User: How does a small protein hold on to a surface where flexible, charged side chains sit among serines and only a few hydrophobic groups? The target is a LytR family transcriptional regulator, and the binder is a helical miniprotein of 94 residues.

Target sequence: MKVRVEIDDSLTDKEIVIKAPKYDAEVAQLYDAISRQSAKVQSLVFYKGDSEYYLSLDDVLFFETVDRQVHAHTVANEYAIHHRLYELEMMLTGQFMRISKSAIINLGNVFSLTRSVSSVVVKFKNSSKQVYVSRRYYKPLKDRLERRG

Starting binder: MKELTKENVIELMKIWNGIDEDFKSQSEQDNYFYETVIKMLDAPLAFAYKVYDVFLDFFDGLKSKGLSEKEIVDKAYELVKKAYDKYKELEKLQ

Structure prediction before any mutation:
């Protein structure tokens, strides 16, 4: 097994790539080990004004990019996040799912998923906030919500 | 090509959003979209690709965000009509 480090100034954070001829038990073990270490080292900080907040992820309804800035939405508030959506998607597994180019939702807080002629929309428990679902994500999202038992 | 109607665009929107259809894959949904454009308008595949790109930009580009259903239908028709008229103009030059 070869190991090397490549420096790419265009990256905003570290990237780990496992290159292998096939997905096998060794690759799975490496991926799991790296993922556990990454989760252990990384913390998510919520910014509002001059303050930093350390909120429970259970309170997050969704993350959304507006004008190249990611925000986390709770029922009552909105906070800036210093991670890109693709980074959050990698960090936040299980209860979080990307549902468009601009949004990741917390499946645990979903109240409804509605298709209409004009849109596909998720609404959240105890909130009027909503997020549009791009059509490629509808089926995977519906399947995930139905399995959530 | 046949004349474009608002009803044509509404049907395409239903396919786009998966209304009354249970597509098993994105490819299946895309192919059905293209075939529907071709069939309903007697259109070439090239035009079906242009309509797909209009929908992709409008819906997945979130330009429909905040609009009412009526506004979304009207705007989608306007955008497709624009592409339709441009394509028909190019047909005359051939």
């Amino acid at each position: 097994m070869k190991v090397r480090v490549e420096i790419d100034d265009s990256l905003t954070d570290k990237e780990i790539v496992i290159k292998a001829p096939k997905y096998d038990a060794e690759v799975a073990q490496l991926y799991d080990a790296i993922s556990r270490q990454s989760a252990k080292v990384q913390s998510l900080v919520f910014y509002k004004g001059d303050s930093e907040y350390y909120l429970s992820l259970d309170d997050v309804l969704f993350f959304e990019t507006v004008d190249r800035q990611v925000h986390a939405h709770t029922v009552a508030n909105e906070y800036a996040i210093h991670h890109r959506l693709y980074e959050l998607e990698m960090m936040l597994t299980g209860q979080f799912m990307r549902i468009s180019k601009s949004a990741i939702i917390n499946l645990g807080n979903v109240f409804s998923l509605t298709r209409s002629v004009s849109s596909v929309v998720v609404k959240f428990k105890n909130s009027s906030k909503q997020v549009y679902v791009s059509r490629r994500y509808y089926k995977p999202l519906k399947d995930r919500l139905e399995r959530r038992g | 090509m046949k004349e474009l109607t608002k009803e044509n665009v509404i049907e395409l929107m239903k396919i786009w959003n998966g209304i009354d259809e249970d597509f098993k894959s994105q490819s299946e949904q895309d192919n059905y979209f293209y075939e529907t454009v071709i069939k309903m308008l007697d259109a070439p595949l090239a035009f079906a690709y242009k309509v797909y790109d209009v929908f992709l930009d409008f819906f997945d580009g979130l330009k429909s965000k905040g609009l009412s259903e009526k506004e979304i239908v009207d705007k989608a028709y306007e955008l497709v009509k624009k592409a339709y008229d441009k394509y028909k103009e190019l047909e005359k030059l051939q």

Model: It has to replace the water around those groups with suitable partners. Every structure and effect described here is predicted, with no measurement behind it. At the start, binder helix 1 and the following loop lie against the target stretch from R115 to V120. Binder W16, Q29, D30 and Y52 surround target R135, while the loop after helix 3 reaches target E64 and Y132. Each variant is compared with the parent sequence, meaning the best design so far.

User: Which direction does affinity move with F23I?

Model: Predicted affinity stays about where it is. This loop position only grazes target K139, whether it holds phenylalanine or isoleucine. Some hydrogen bonds to target R135 rearrange without a net benefit, and the parent sequence is retained.

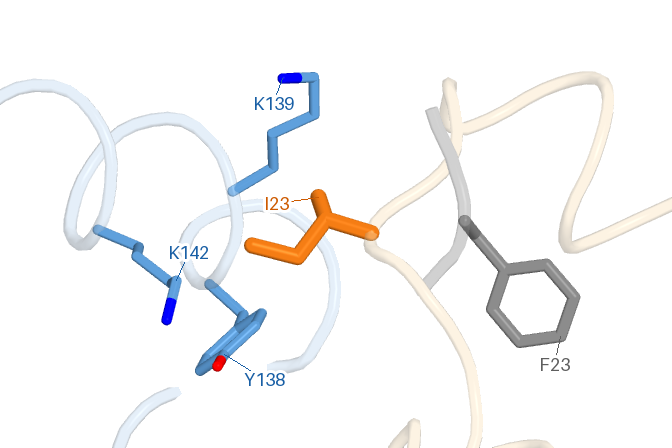
F23I near target Y138, K139 and K142, with the old binder laid onto the new pose, the old side chain gray, the new one orange and target residues blue. These views use one predicted model apiece and draw its polar contacts as dashes; the text follows the consensus of the predictions, so the two can differ.

User: What consequence does G18D+D60Y have for binding?

Model: Predicted binding becomes far weaker, so the pair is dropped. In the parent sequence, the backbone of loop residue G18 hydrogen-bonds to target R115, and D60 in helix 3 lightly touches target K101, S134 and R135. The variant cannot be placed reliably on the target, so contacts cannot show which edit is responsible.

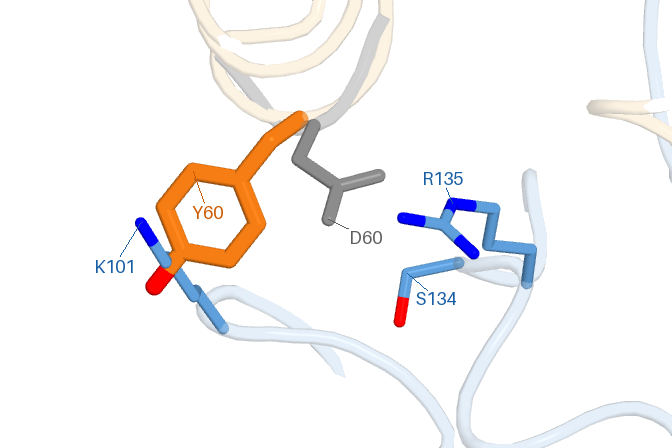
D60Y beside target K101, S134 and R135, with the variant laid onto the earlier design's pose.

User: Q26L+Q29D would impair recognition of the target. True?

Model: Not true; modelled recognition holds roughly steady. In helix 2, L26 rests against target R135 and R136, which glutamine only brushed, and D29 bonds to R135 through its backbone instead of its side chain. Binder Y52 loses its bond to R135 while other contacts form, so gains and losses may cancel. Neither edit is kept.

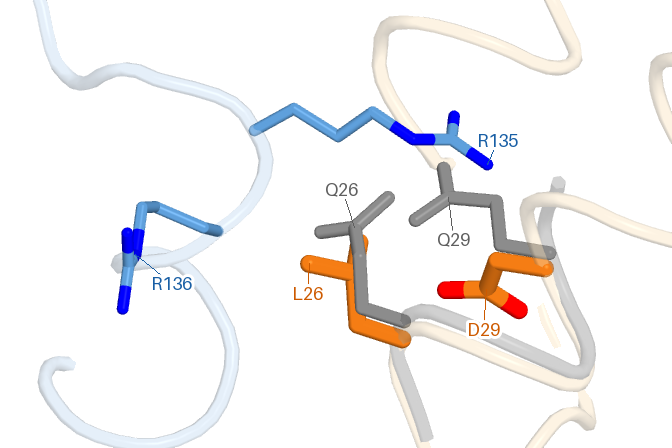
Q26L+Q29D with target R135 and R136.

User: Would Q29F+V73I strengthen the binder's grip?

Model: Yes, it is predicted to strengthen binding, and this becomes the parent sequence. F29 trades a hydrogen bond for packing against target R135, and I73 in helix 4 reaches target V117, where valine made no lasting contact. Binder D30 and Y52 lose their polar links to R135, while binder D60 bonds to its backbone. Better packing may outweigh those losses, but neither edit can be credited alone.

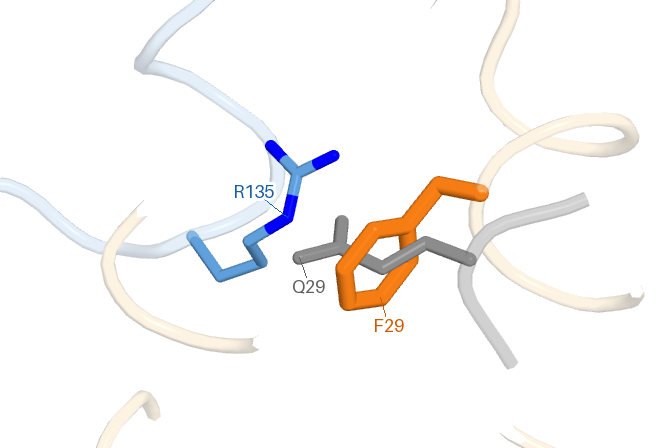
Q29F with target R135.

User: Which way does affinity go with W16N+E21Y?

Model: Downward, in the prediction, so both edits are discarded. W16 in helix 1 lies against target R135 and bonds to it through the backbone, while loop residue E21 hardly reaches target R115. Losing the broad indole ring is a plausible cause, but the edits are not separated and the variant has no dependable bound structure.

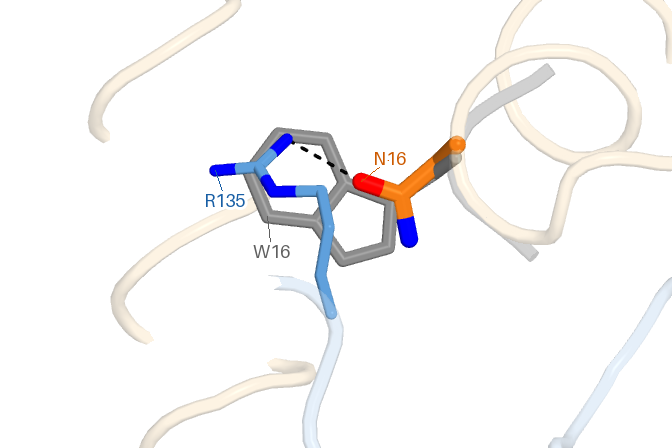
W16N with target R135.

User: What does L62A do to binding?

Model: Computed binding becomes weaker, and leucine stays. Binder L62, in the loop after helix 3, skims target S100, K101, S102, Y132 and S134, whereas alanine keeps no steady contact. These light touches may add up, or leucine may support the loop's shape.

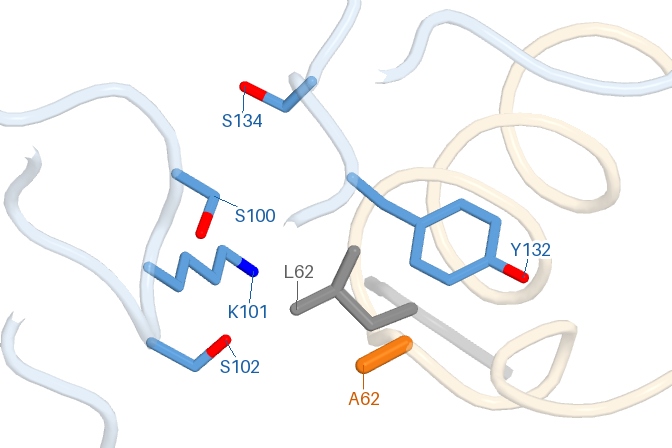
L62A with target S100, K101, S102, Y132 and S134.

User: Is it true that K63P would impair recognition?

Model: No, recognition is predicted to improve, and P63 joins the parent sequence. The lysine has no stable target contact, and proline only brushes target E64 and Y132. Elsewhere, binder D57 gains a salt bridge to target K101 and binder D60 switches its backbone partner from target R135 to K101, although binder K65 loses its bridge to target E64. Proline restricts the backbone, so it may help by setting the loop's shape.

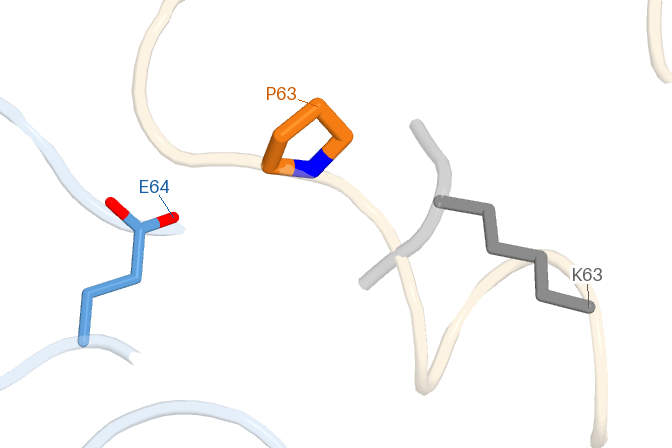
K63P near target E64, with the old binder laid onto the new pose.

User: Would Q26E tighten the hold on the target?

Model: Yes, the modelled hold is stronger, and the edit is carried forward. Q26 makes no steady contact in this parent sequence, while glutamate forms a salt bridge with target R135. The two side chains are similar in size, which points to the negative charge as the source of the gain.

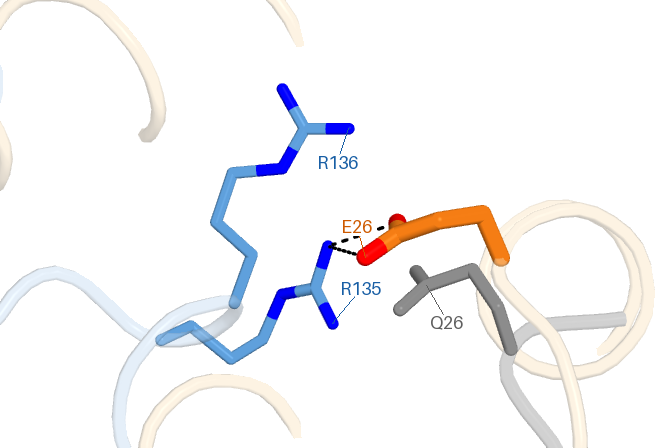
Q26E with target R135 and R136.

User: Where does affinity move with E26Y?

Model: It is expected to fall, so E26 remains. Tyrosine lies against target R135 and R136 and bonds to the R136 backbone, but gives up the salt bridge. Even with binder D30 regaining a bridge to R135, charge at position 26 appears more useful than extra packing.

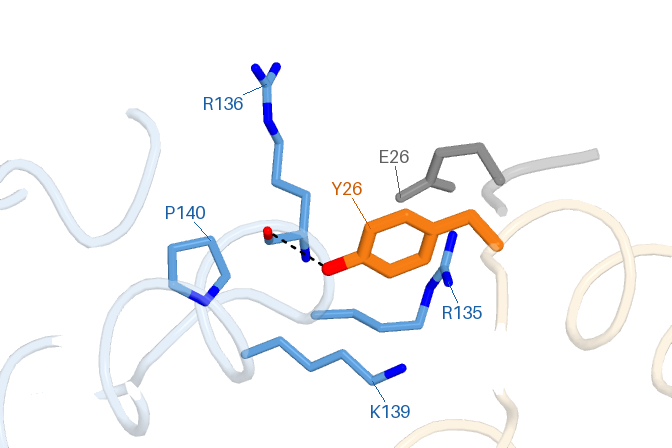
E26Y with target R135, R136, K139 and P140.

User: What follows for binding from N17P+L41F?

Model: Predicted binding becomes much weaker, and neither edit is kept. N17 in helix 1 hydrogen-bonds to the backbone of target V117 and rests against S119 and V120. Proline touches target S118 and S119 but cannot donate that bond, and binder W16, G18 and I19 lose contacts too, suggesting a distorted helix end. Position 41 in helix 2 has no steady target contact either way, though an effect on the fold is possible.

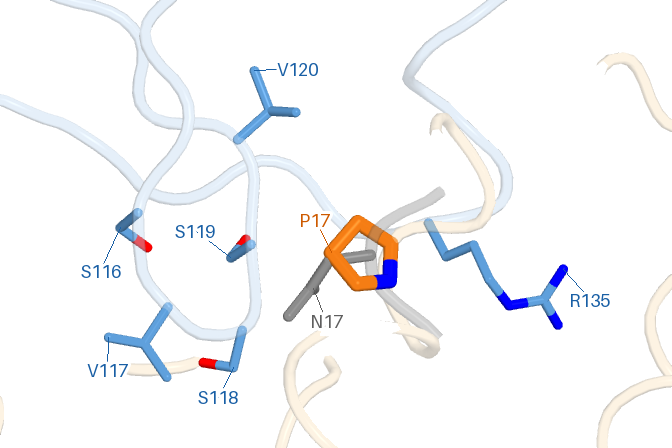
N17P with target S116 through V120 and R135.

User: D60S would impair recognition. True?

Model: True, according to the prediction, so aspartate stays. Serine still sits against target K101 but loses the hydrogen bond to target S134. The shorter, neutral side chain probably cannot serve both neighbours.

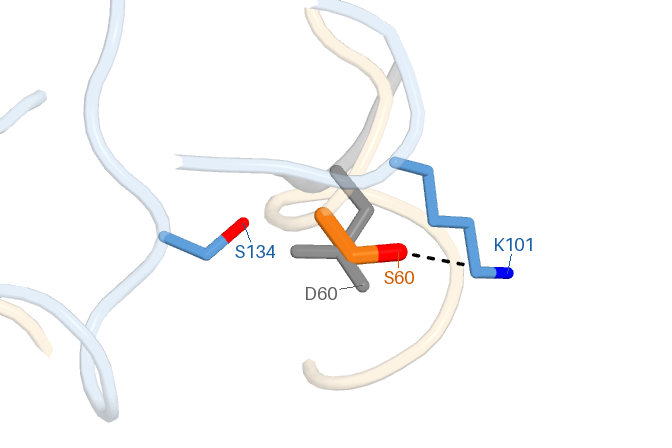
D60S with target K101 and S134.

User: Would G18W strengthen the grip?

Model: No, the computed grip weakens, and glycine is retained. Tryptophan preserves the backbone bond to target R115 and adds contacts with target R135, Y138 and K139, but binder D22 loses its salt bridge to R115. That loss, or strain in a loop suited to glycine, may cost more than the ring supplies.

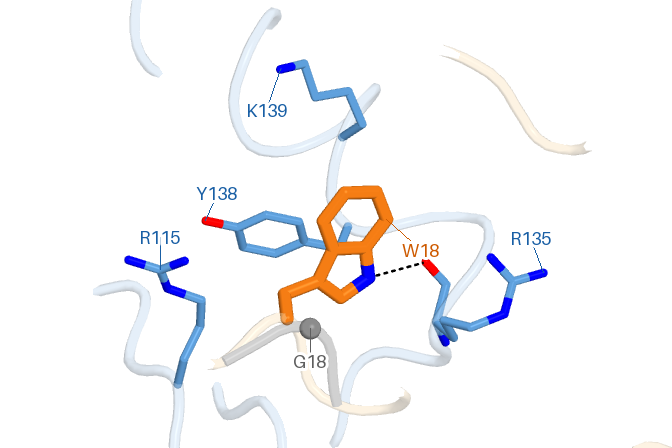
G18W with target R115, R135, Y138 and K139.

User: In which direction does F59R+I72L take affinity?

Model: Sharply downward, as modelled, so the parent sequence stands. F59 in helix 3 only grazes target S118, while I72 in helix 4 fits against target S118 and Y132. The variant has no trustworthy placement. Replacing an aromatic ring with a charge might disturb the binder's own packing, but the contacts do not settle the cause.

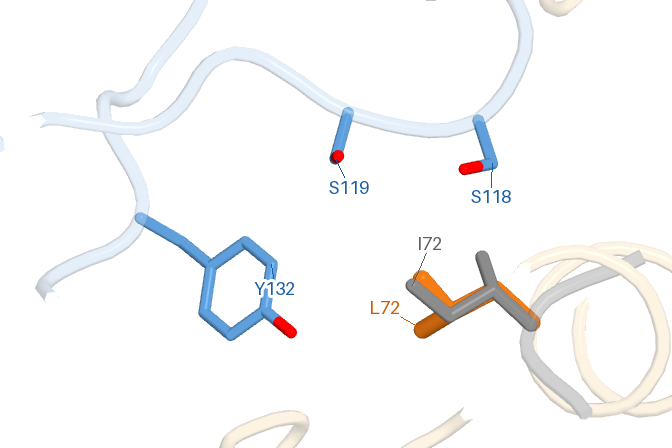
I72L with target S118, S119 and Y132.

User: How does D22P+S64D affect binding?

Model: Binding is predicted to become far weaker, and both loop edits are dropped. P22 forfeits the salt bridge with target R115. Binder S64 nestles against target F62 and bonds to target E64 through both backbone and side chain, whereas aspartate puts a negative charge beside that glutamate. Contacts with target Y132 are also lost. Either edit could be costly.

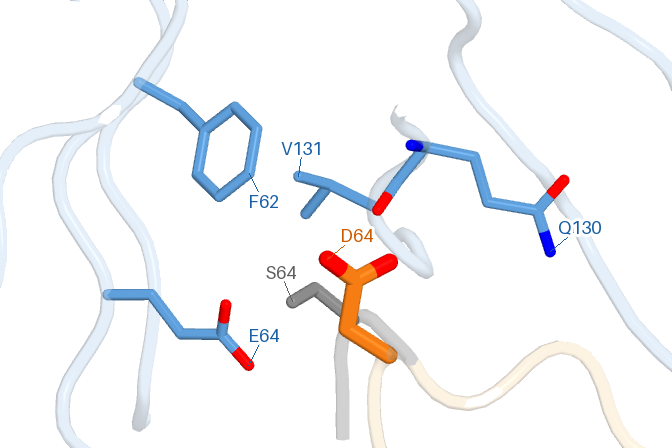
Binder S64D with target F62, E64, Q130 and V131.

User: Suppose I say I19V+L56E would impair recognition. Is that true?

Model: Not true; predicted recognition improves, and the pair enters the parent sequence. In helix 3, E56 forms a salt bridge with target R136, where leucine had no lasting contact. The smaller V19 in the loop keeps its packing with target S116 but leaves R115. The new charge pair is a likely contributor, though no variant isolates it.

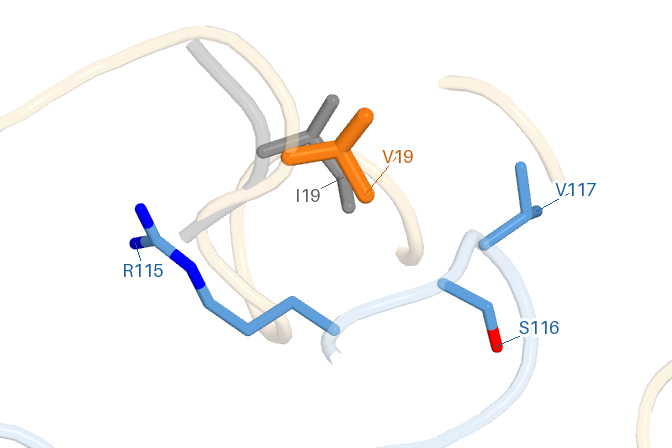
I19V with target R115, S116 and V117.

User: Would N17E+D60E give a firmer grip?

Model: No, the expected grip is far weaker, so the pair is set aside. Binder N17 bonds to the backbone of target V117, and binder D60 to target S134 and the K101 backbone. Glutamate lengthens both side chains and removes the amide donor at position 17. That could spoil these bonds, but there is no reliable bound structure to confirm it.

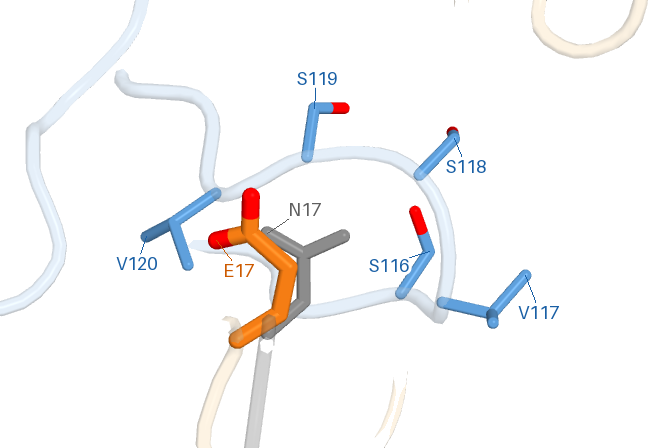
N17E with target S116 through V120.

User: Which direction does affinity move with L67M+I72S?

Model: Steeply downward in the prediction, leaving the parent sequence as it is. Binder I72 packs against target S118 and Y132, whereas serine merely brushes S118. In the loop, M67 loses leucine's faint contact with target Y132, and binder D60 loses its hydrogen bonds as well. Reduced hydrophobic bulk at position 72 may loosen this region, though the methionine could contribute.

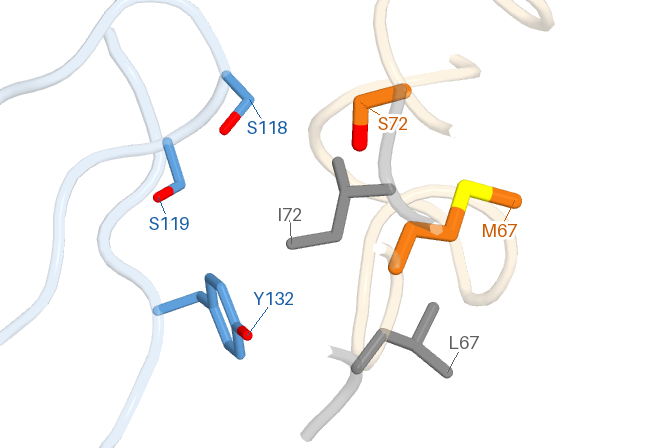
L67M+I72S with target S118, S119 and Y132.

User: Which design comes out best overall?

Model: The one carrying I19V+Q26E+Q29F+L56E+K63P+V73I. It is predicted to bind far better than the starting binder, with a confidently modelled interface.

Its sequence: MKELTKENVIELMKIWNGVDEDFKSESEFDNYFYETVIKMLDAPLAFAYKVYDVFEDFFDGLPSKGLSEKEIIDKAYELVKKAYDKYKELEKLQ

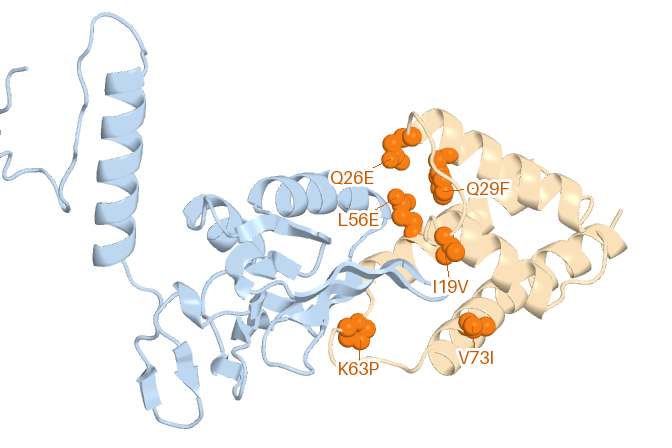
The whole final complex, with the target pale blue, the binder pale orange and side chains that differ from the start as orange spheres.

User: What does this target want from a binder?

Model: The predictions favor acidic side chains facing its arginines: binder E26 at target R135 and R136, E56 at R136, and D22 at R115. Aromatic residues complete that region, with binder W16 and F29 against R135 and Y52 hydrogen-bonding to R135 and R136.

They also favor compact hydrogen-bonding residues: binder N17 at the backbone of target V117, G18 at R115, D60 at K101 and S134, and S64 at target E64. Nonpolar packing comes from binder M13 and V19 along target S116 to S118, and from binder L62 and I72 at target Y132. Proline suits binder position 63, probably for loop shape.

The predictions disfavor tryptophan at binder position 18, tyrosine in place of E26, and shortening D60 or L62. With less certainty, because the edits come in pairs, they argue against replacing W16, N17 or I72, enlarging D60, or placing an acid beside target E64. Extra contact surface is not enough when it comes at the cost of a well-placed salt bridge.